Mutating a minibinder against a bacterial recombinase family protein

The target is a bacterial recombinase family protein, or possibly one domain of it: MLKYFIYCRKSTEEEERQILSIEAQLTELREYANREGLLIINEFTESKTAKEPGRPVFNQMVSEIEQGSAQDILAWNPDRLVRNSVDGGKIIYLVATGKIQSLKFPTLSK

The starting binder is: SEEDELEEFEKLLKKLIKRLKRLKKNGASESEITKILIILMMFYDKLKYRIREKKKNGGGDDSDDELIKVFQKLKKKLKKILR

Predicted structure:
């Protein structure tokens, strides 16, 4: 059975956009995981203010995937994972080296 | 060094192509492959944005242009593999 991490993020810059709150993302992803029979190992949530840039929780999740704790990521939308070229490169690296086996995004369905 | 970073980037993209070929050969669904391609295209868009901003601030160099060329070659190879 594939082991999944849930990752949720919303920044203060996104408050005026139609981006789900962290709680709403968690609710939707937990329901999706239950319907699809996904094994959730851990949930990573990242809420950032304009005063604290960066993605320390994302980086911790990447590190745990590199160590083999999980091989799969469930997130609401791909733009929750790829926020800049550096983070996108980290995901591509994990896919290319086989550390990530599956990515799931309920907004892309199927 | 910059040349070492470019070389490592090219190696990474070649690994990605090999993995995508293996996934398709082993029966990975179009959905699974499509999700990887979406991430790759988003990465490329962010990379182009970063390079453009770097040039505005006077920092752009030839290695940035080579990264774009390497990615464009990857994109062509991916279209060939998926069709």
């Amino acid at each position: 059975m594939l082991k999944y991490f849930i990752y949720c993020r919303k920044s203060t810059e996104e408050e005026e956009r139609q981006i789900l709150s962290i709680e709403a993302q968690l609710t939707e992803l937990r329901e999706y995981a239950n319907r699809e029979g996904l094994l959730i190992i851990n949930e990573f949530t990242e809420s950032k203010t304009a005063k604290e840039p960066g993605r320390p929780v994302f980086n911790q999740m990447v590190s745990e995937i590199e160590q083999g704790s999980a091989q799969d990521i469930l997130a609401w939308n791909p733009d929750r994972l790829v926020r800049n070229s550096v983070d996108g490169g980290k995901i591509i690296y994990l896919v290319a080296t086989g550390k990530i086996q599956s990515l799931k995004f309920p907004t892309l369905s199927k | 060094s910059e040349e070492d970073e470019l070389e490592e980037f090219e190696k990474l993209l070649k690994k990605l192509i090999k993995r995508l070929k293996r996934l398709k050969k082993n029966g990975a669904s179009e959905s699974e492959i499509t999700k990887i391609l979406i991430i790759l295209m988003m990465f490329y868009d962010k990379l182009k944005y970063r390079i453009r901003e770097k040039k505005k601030n006077g920092g752009g160099d030839d290695s940035d242009d080579e990264l774009i060329k390497v990615f464009q070659k990857l994109k062509k190879k991916l279209k060939k593999i998926l069709r």

All structures and binding effects here come from computation, not measurement.

The first design combines M42R, L47Q and R50M, and predicted binding is greatly reduced. In the parent, the best binder so far, all three residues lie on helix 2. Met42 rests against the target's Pro78, Asp79 and Val82, while Leu47 touches its Ser85 and Arg50 hydrogen-bonds to that serine. The mutant has no dependable modelled position on the target, and the three effects cannot be separated.

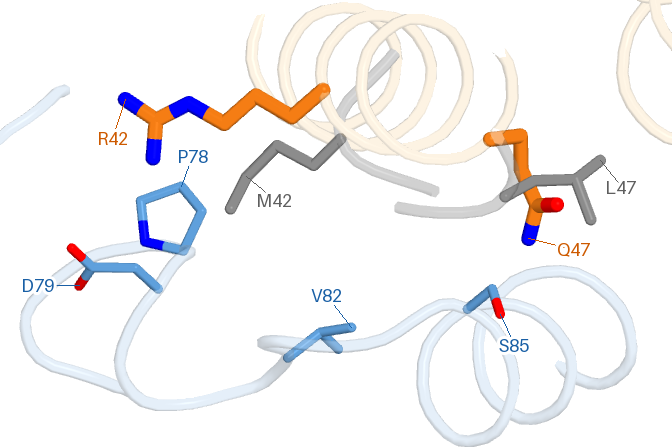
M42R and L47Q near target Pro78, Asp79, Val82 and Ser85, with old side chains in gray, new ones in orange and target residues in blue. Throughout, dashed lines are the polar contacts of just the one model drawn; the description keeps to bonds found in a majority of the models.

K46F has a strongly negative predicted effect. The binder's Lys46, on helix 2, lies along target Arg83, Asn84 and Ser85. A flexible lysine can follow this polar stretch while keeping its charge in water, which a rigid, hydrophobic ring probably cannot imitate.

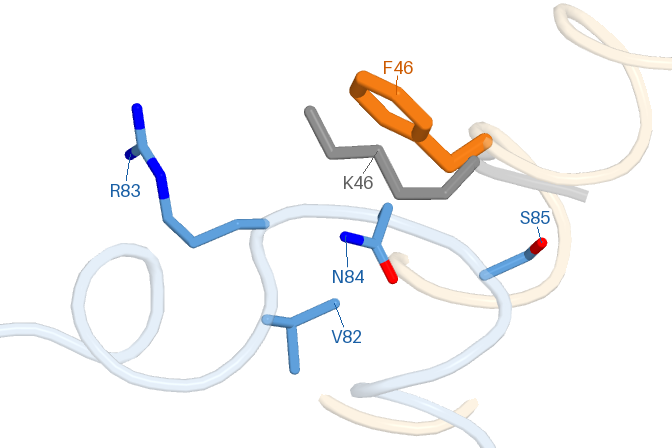
K46F, overlaid on the parent's pose, beside target Arg83, Asn84 and Ser85.

With L12V, F43Q and R50H together, predicted binding is much weaker. Leu12, on binder helix 1, contacts target Ile92 and Tyr93, and Phe43, on helix 2, covers target Ser85, Gly88, Gly89 and Ile92. Shrinking one and making the other polar could loosen the packing around Ile92, though replacing Arg50 may also matter.

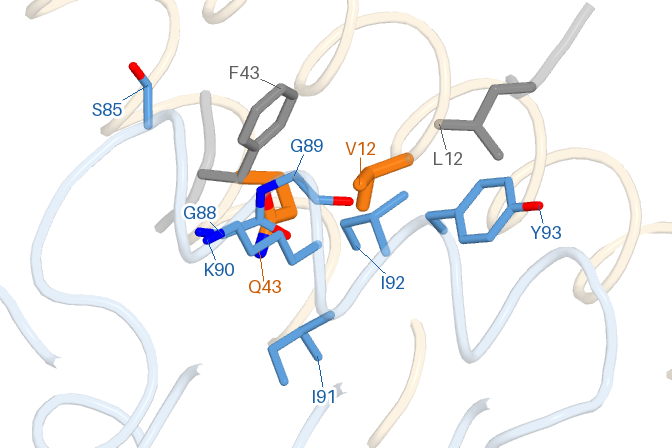
F43Q and L12V, overlaid on the parent's pose, near target Ser85, Gly88, Gly89, Ile92 and Tyr93.

L12T by itself sharply reduces predicted binding. Threonine is shorter and more polar than leucine, so it likely fails to provide the nonpolar cover that target Ile92 and Tyr93 had.

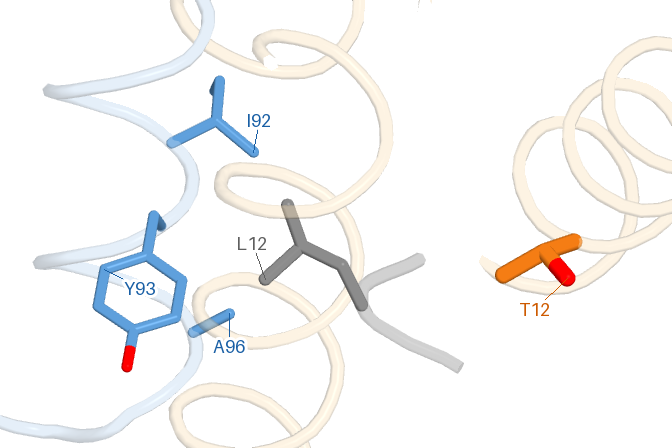
L12T, overlaid on the parent's pose, beside target Ile92, Tyr93 and Ala96.

For R19Q, the predicted effect is strongly negative. Arg19, on binder helix 1, hydrogen-bonds to the backbone of target Val95 and leans on Ala96 and Gly98. The shorter glutamine may not reproduce those contacts in this parent, but the mutant has no trustworthy pose in which to check.

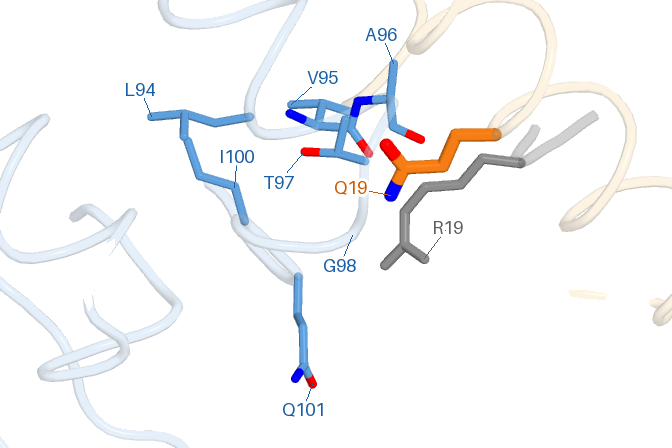
R19Q, overlaid on the parent's pose, near target Val95, Ala96 and Gly98.

L12G leaves predicted binding far weaker. Glycine offers no side chain to target Ile92 and Tyr93, and its flexibility also tends to destabilize a helix.

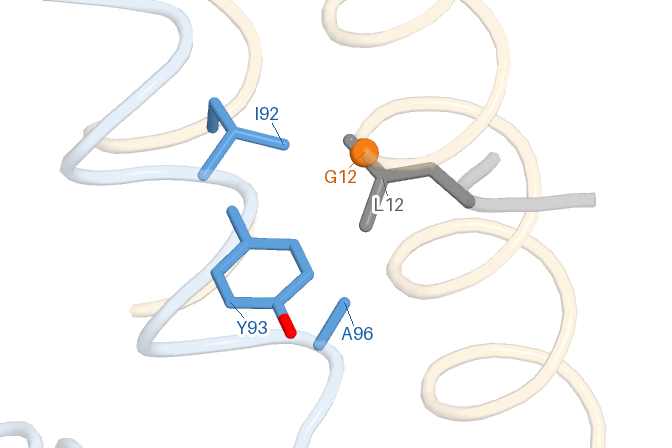
L12G, overlaid on the parent's pose, beside target Ile92, Tyr93 and Ala96.

Under L12R, predicted binding is again greatly reduced. Arginine has ample length but brings a charge to the hydrophobic patch at target Ile92 and Tyr93. Taken together, the substitutions suggest that binder position 12 needs both leucine's reach and its nonpolar character.

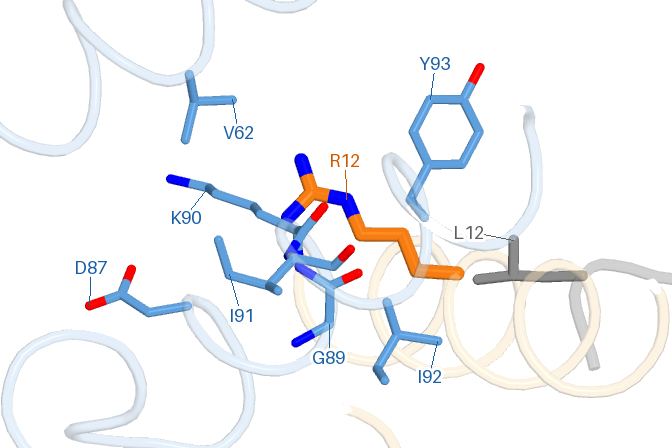
L12R, overlaid on the parent's pose, near target Gly89, Lys90, Ile92 and Tyr93.

Pairing R19Y with F43W has a large negative predicted effect. Tyrosine gives up the arginine that bonds to the backbone of target Val95, and tryptophan may be too broad for the space over target Gly88 and Gly89. Either could be responsible.

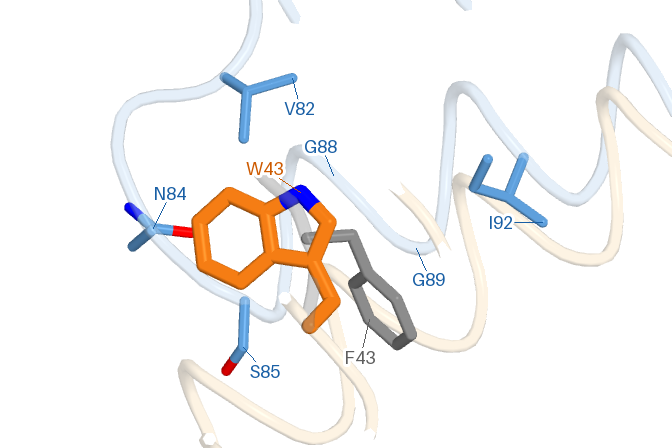
F43W, overlaid on the parent's pose, against target Ser85, Gly88, Gly89 and Ile92.

M42L improves predicted binding and becomes the parent. Leucine touches the same target residues as methionine: Pro78, Asp79 and Val82. Nearby, binder Ile38 picks up target Leu108, while binder Ile39 loses target Ile92. These contacts do not clearly explain the gain, though leucine's less flexible side chain may cost less to hold in place.

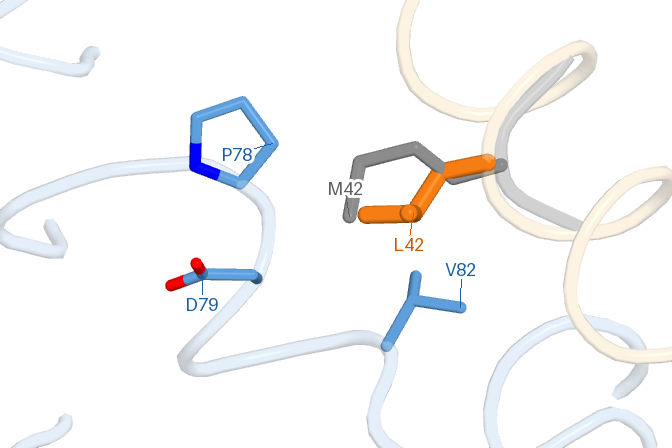
M42L against target Pro78, Asp79 and Val82.

When L16F, I39K and K46D are combined, predicted binding is far weaker. Binder Leu16, on helix 1, meets target Ala96, and Ile39, on helix 2, sits among target Pro78, Val82 and Phe105. A lysine in that hydrophobic cluster is a plausible cause, but the larger ring at 16 and the charge reversal at 46 could contribute.

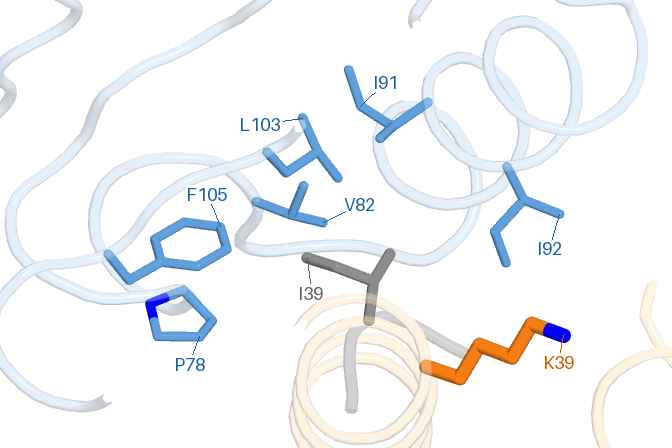
I39K among target Pro78, Val82, Leu103 and Phe105.

The predicted effect of I39V is positive, and it is carried forward. Valine keeps target Phe105, gives up Pro78 and Val82, and gains Leu103. Being one carbon smaller but still hydrophobic, it may let helix 2 settle more comfortably against the target's strand.

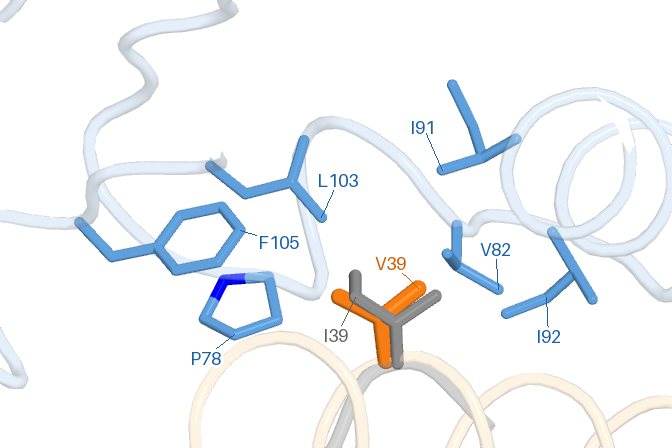
I39V near target Pro78, Val82, Leu103 and Phe105.

K35Q, K46D and V70H together greatly reduce predicted binding. On binder helix 2, Lys35 contacts target Phe105 and Leu108 and bonds to the Leu108 backbone, whereas glutamine contacts Lys104 and Phe105 and bonds to the Phe105 backbone. Asp46 forms hydrogen bonds with target Ser85 but no longer reaches Val82 or Arg83. Position 70, on helix 3, makes no lasting target contact either way.

Elsewhere, binder Leu42 loses target Asp79 and Leu47 loses Ser85, while binder Arg19 gains Val95 and Val39 gains Ile91. The new hydrogen bonds apparently do not make up for the rearranged packing.

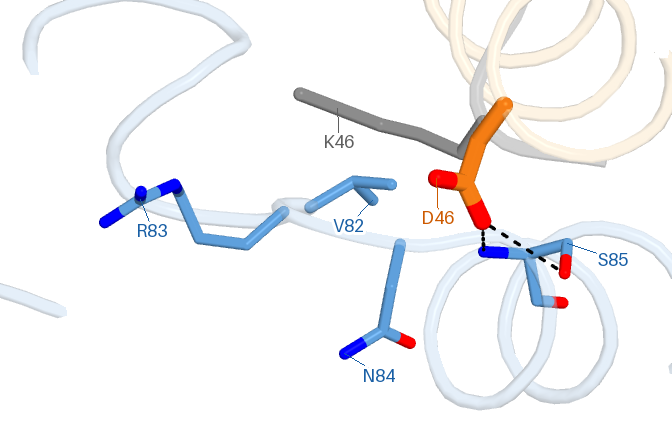
K46D beside target Val82, Arg83, Asn84 and Ser85.

With R19Q and E32D, predicted binding is stronger, and the pair enters the parent. By this stage binder Arg19 only touches target Ala96, and glutamine does the same. On helix 2, Glu32 had no stable partner, but the shorter Asp32 forms a salt bridge with target Lys104. R19Q alone was very unfavorable in the starting binder, so the salt bridge may offset it, or the arginine may matter less now that its backbone bond is gone. These designs cannot distinguish the two.

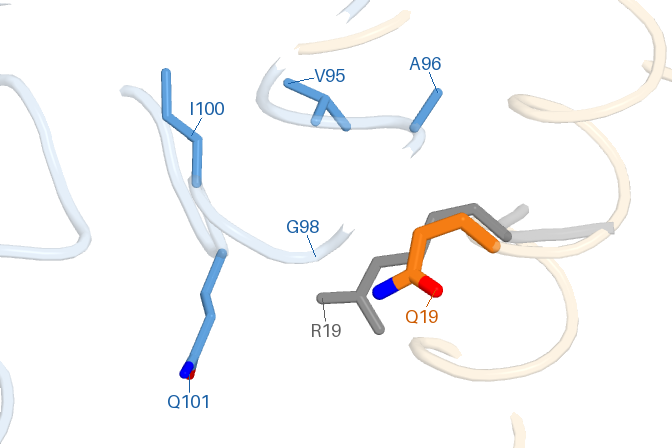
R19Q near target Val95, Ala96 and Gly98.

F43H makes predicted binding much weaker. Glycines have no side chains, so target Gly88 and Gly89 leave a shallow surface that a phenyl ring can cover while reaching Ser85 and Ile92. Histidine is also flat, but it is smaller and polar, and probably less suited to burial there.

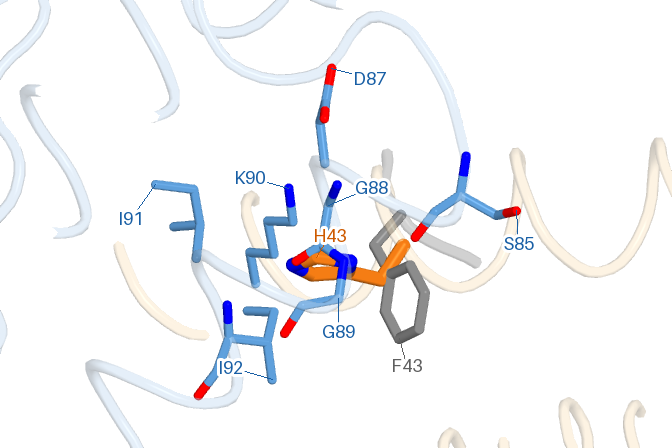
F43H, overlaid on the parent's pose, against target Ser85, Gly88, Gly89 and Ile92.

For L23F, G59E and L82I, predicted binding is improved, and all three are kept. Binder Leu23, on helix 1, only grazes target Gln101, whereas the larger phenylalanine rests against it. Binder Gln19 also gains a hydrogen bond to the backbone of target Ala96. Binder positions 59, in a loop, and 82, on helix 3, have no persistent target contact before or after. Phe23 is thus the likeliest contributor, although it is not tested alone.

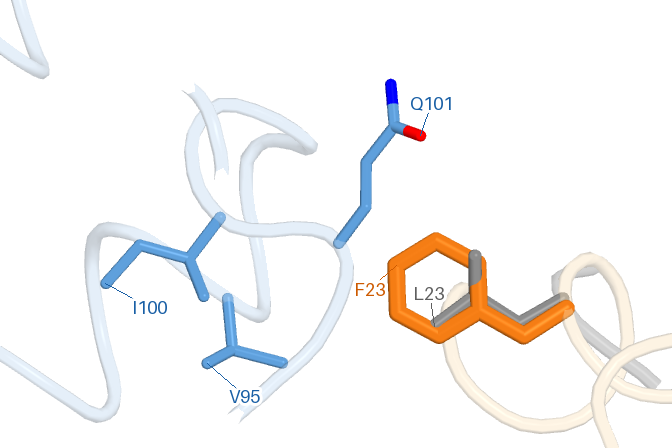
L23F near target Val95, Ile100 and Gln101.

The predicted effect of L20Y with F43L is strongly negative. Leu20, on binder helix 1, only brushes target Val95, and tyrosine may crowd that spot. Leucine at 43 stays hydrophobic but lacks the flat face that covered the target's two glycines. Either change could account for the loss.

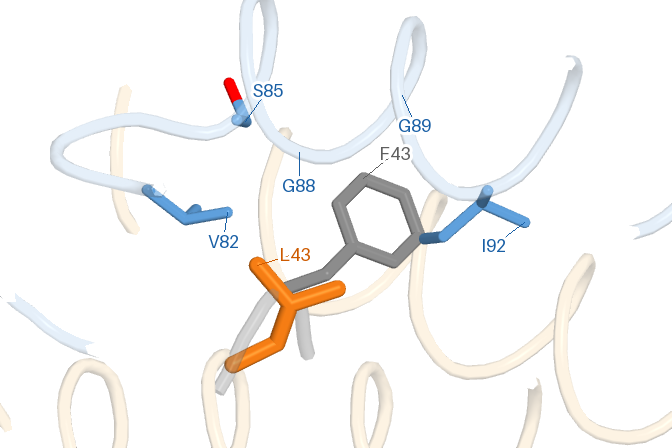
F43L against target Ser85, Gly88, Gly89 and Ile92.

The best design carries R19Q, L23F, E32D, I39V, M42L, G59E and L82I, and its predicted binding is much stronger than that of the starting binder: SEEDELEEFEKLLKKLIKQLKRFKKNGASESDITKILIVLMLFYDKLKYRIREKKKNGEGDDSDDELIKVFQKLKKKLKKIIR

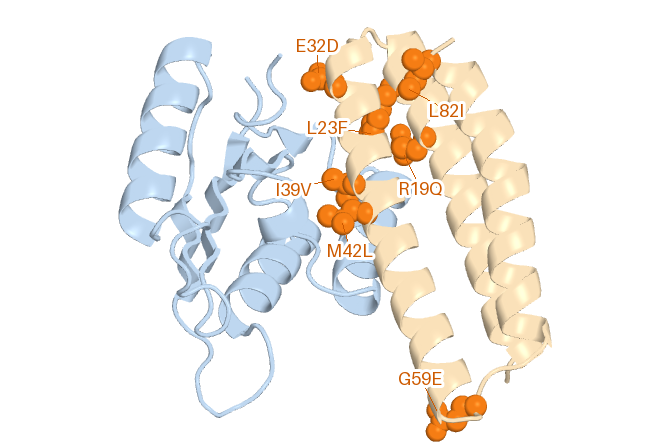
The final complex, with the target in pale blue, the binder in pale orange and the side chains that differ from the start as orange spheres.

The predictions favor a binder that covers the target's helix from Ser85 to Ala96 with closely fitted nonpolar side chains. Leu12 against target Ile92 and Tyr93, and Phe43 over target Gly88 and Gly89, look central, since every design replacing either fares much worse. Binder Leu16, Ile36 and Leu40 complete that surface. Beside it, the predictions prefer leucine at binder position 42, against target Pro78 and Val82, and valine at 39, against target Leu103 and Phe105.

At the edges, they favor keeping binder Lys46 along target Arg83 to Ser85 and, less certainly, Lys35 at target Leu108. Binder Asp32 opposite target Lys104, Phe23 on Gln101 and Gln19 at Ala96 are supported only in combinations. The changes to avoid are small or charged residues at binder position 12, a polar replacement for Phe43 and an aromatic ring at 46, and probably also a charge at 39 or an acid at 46.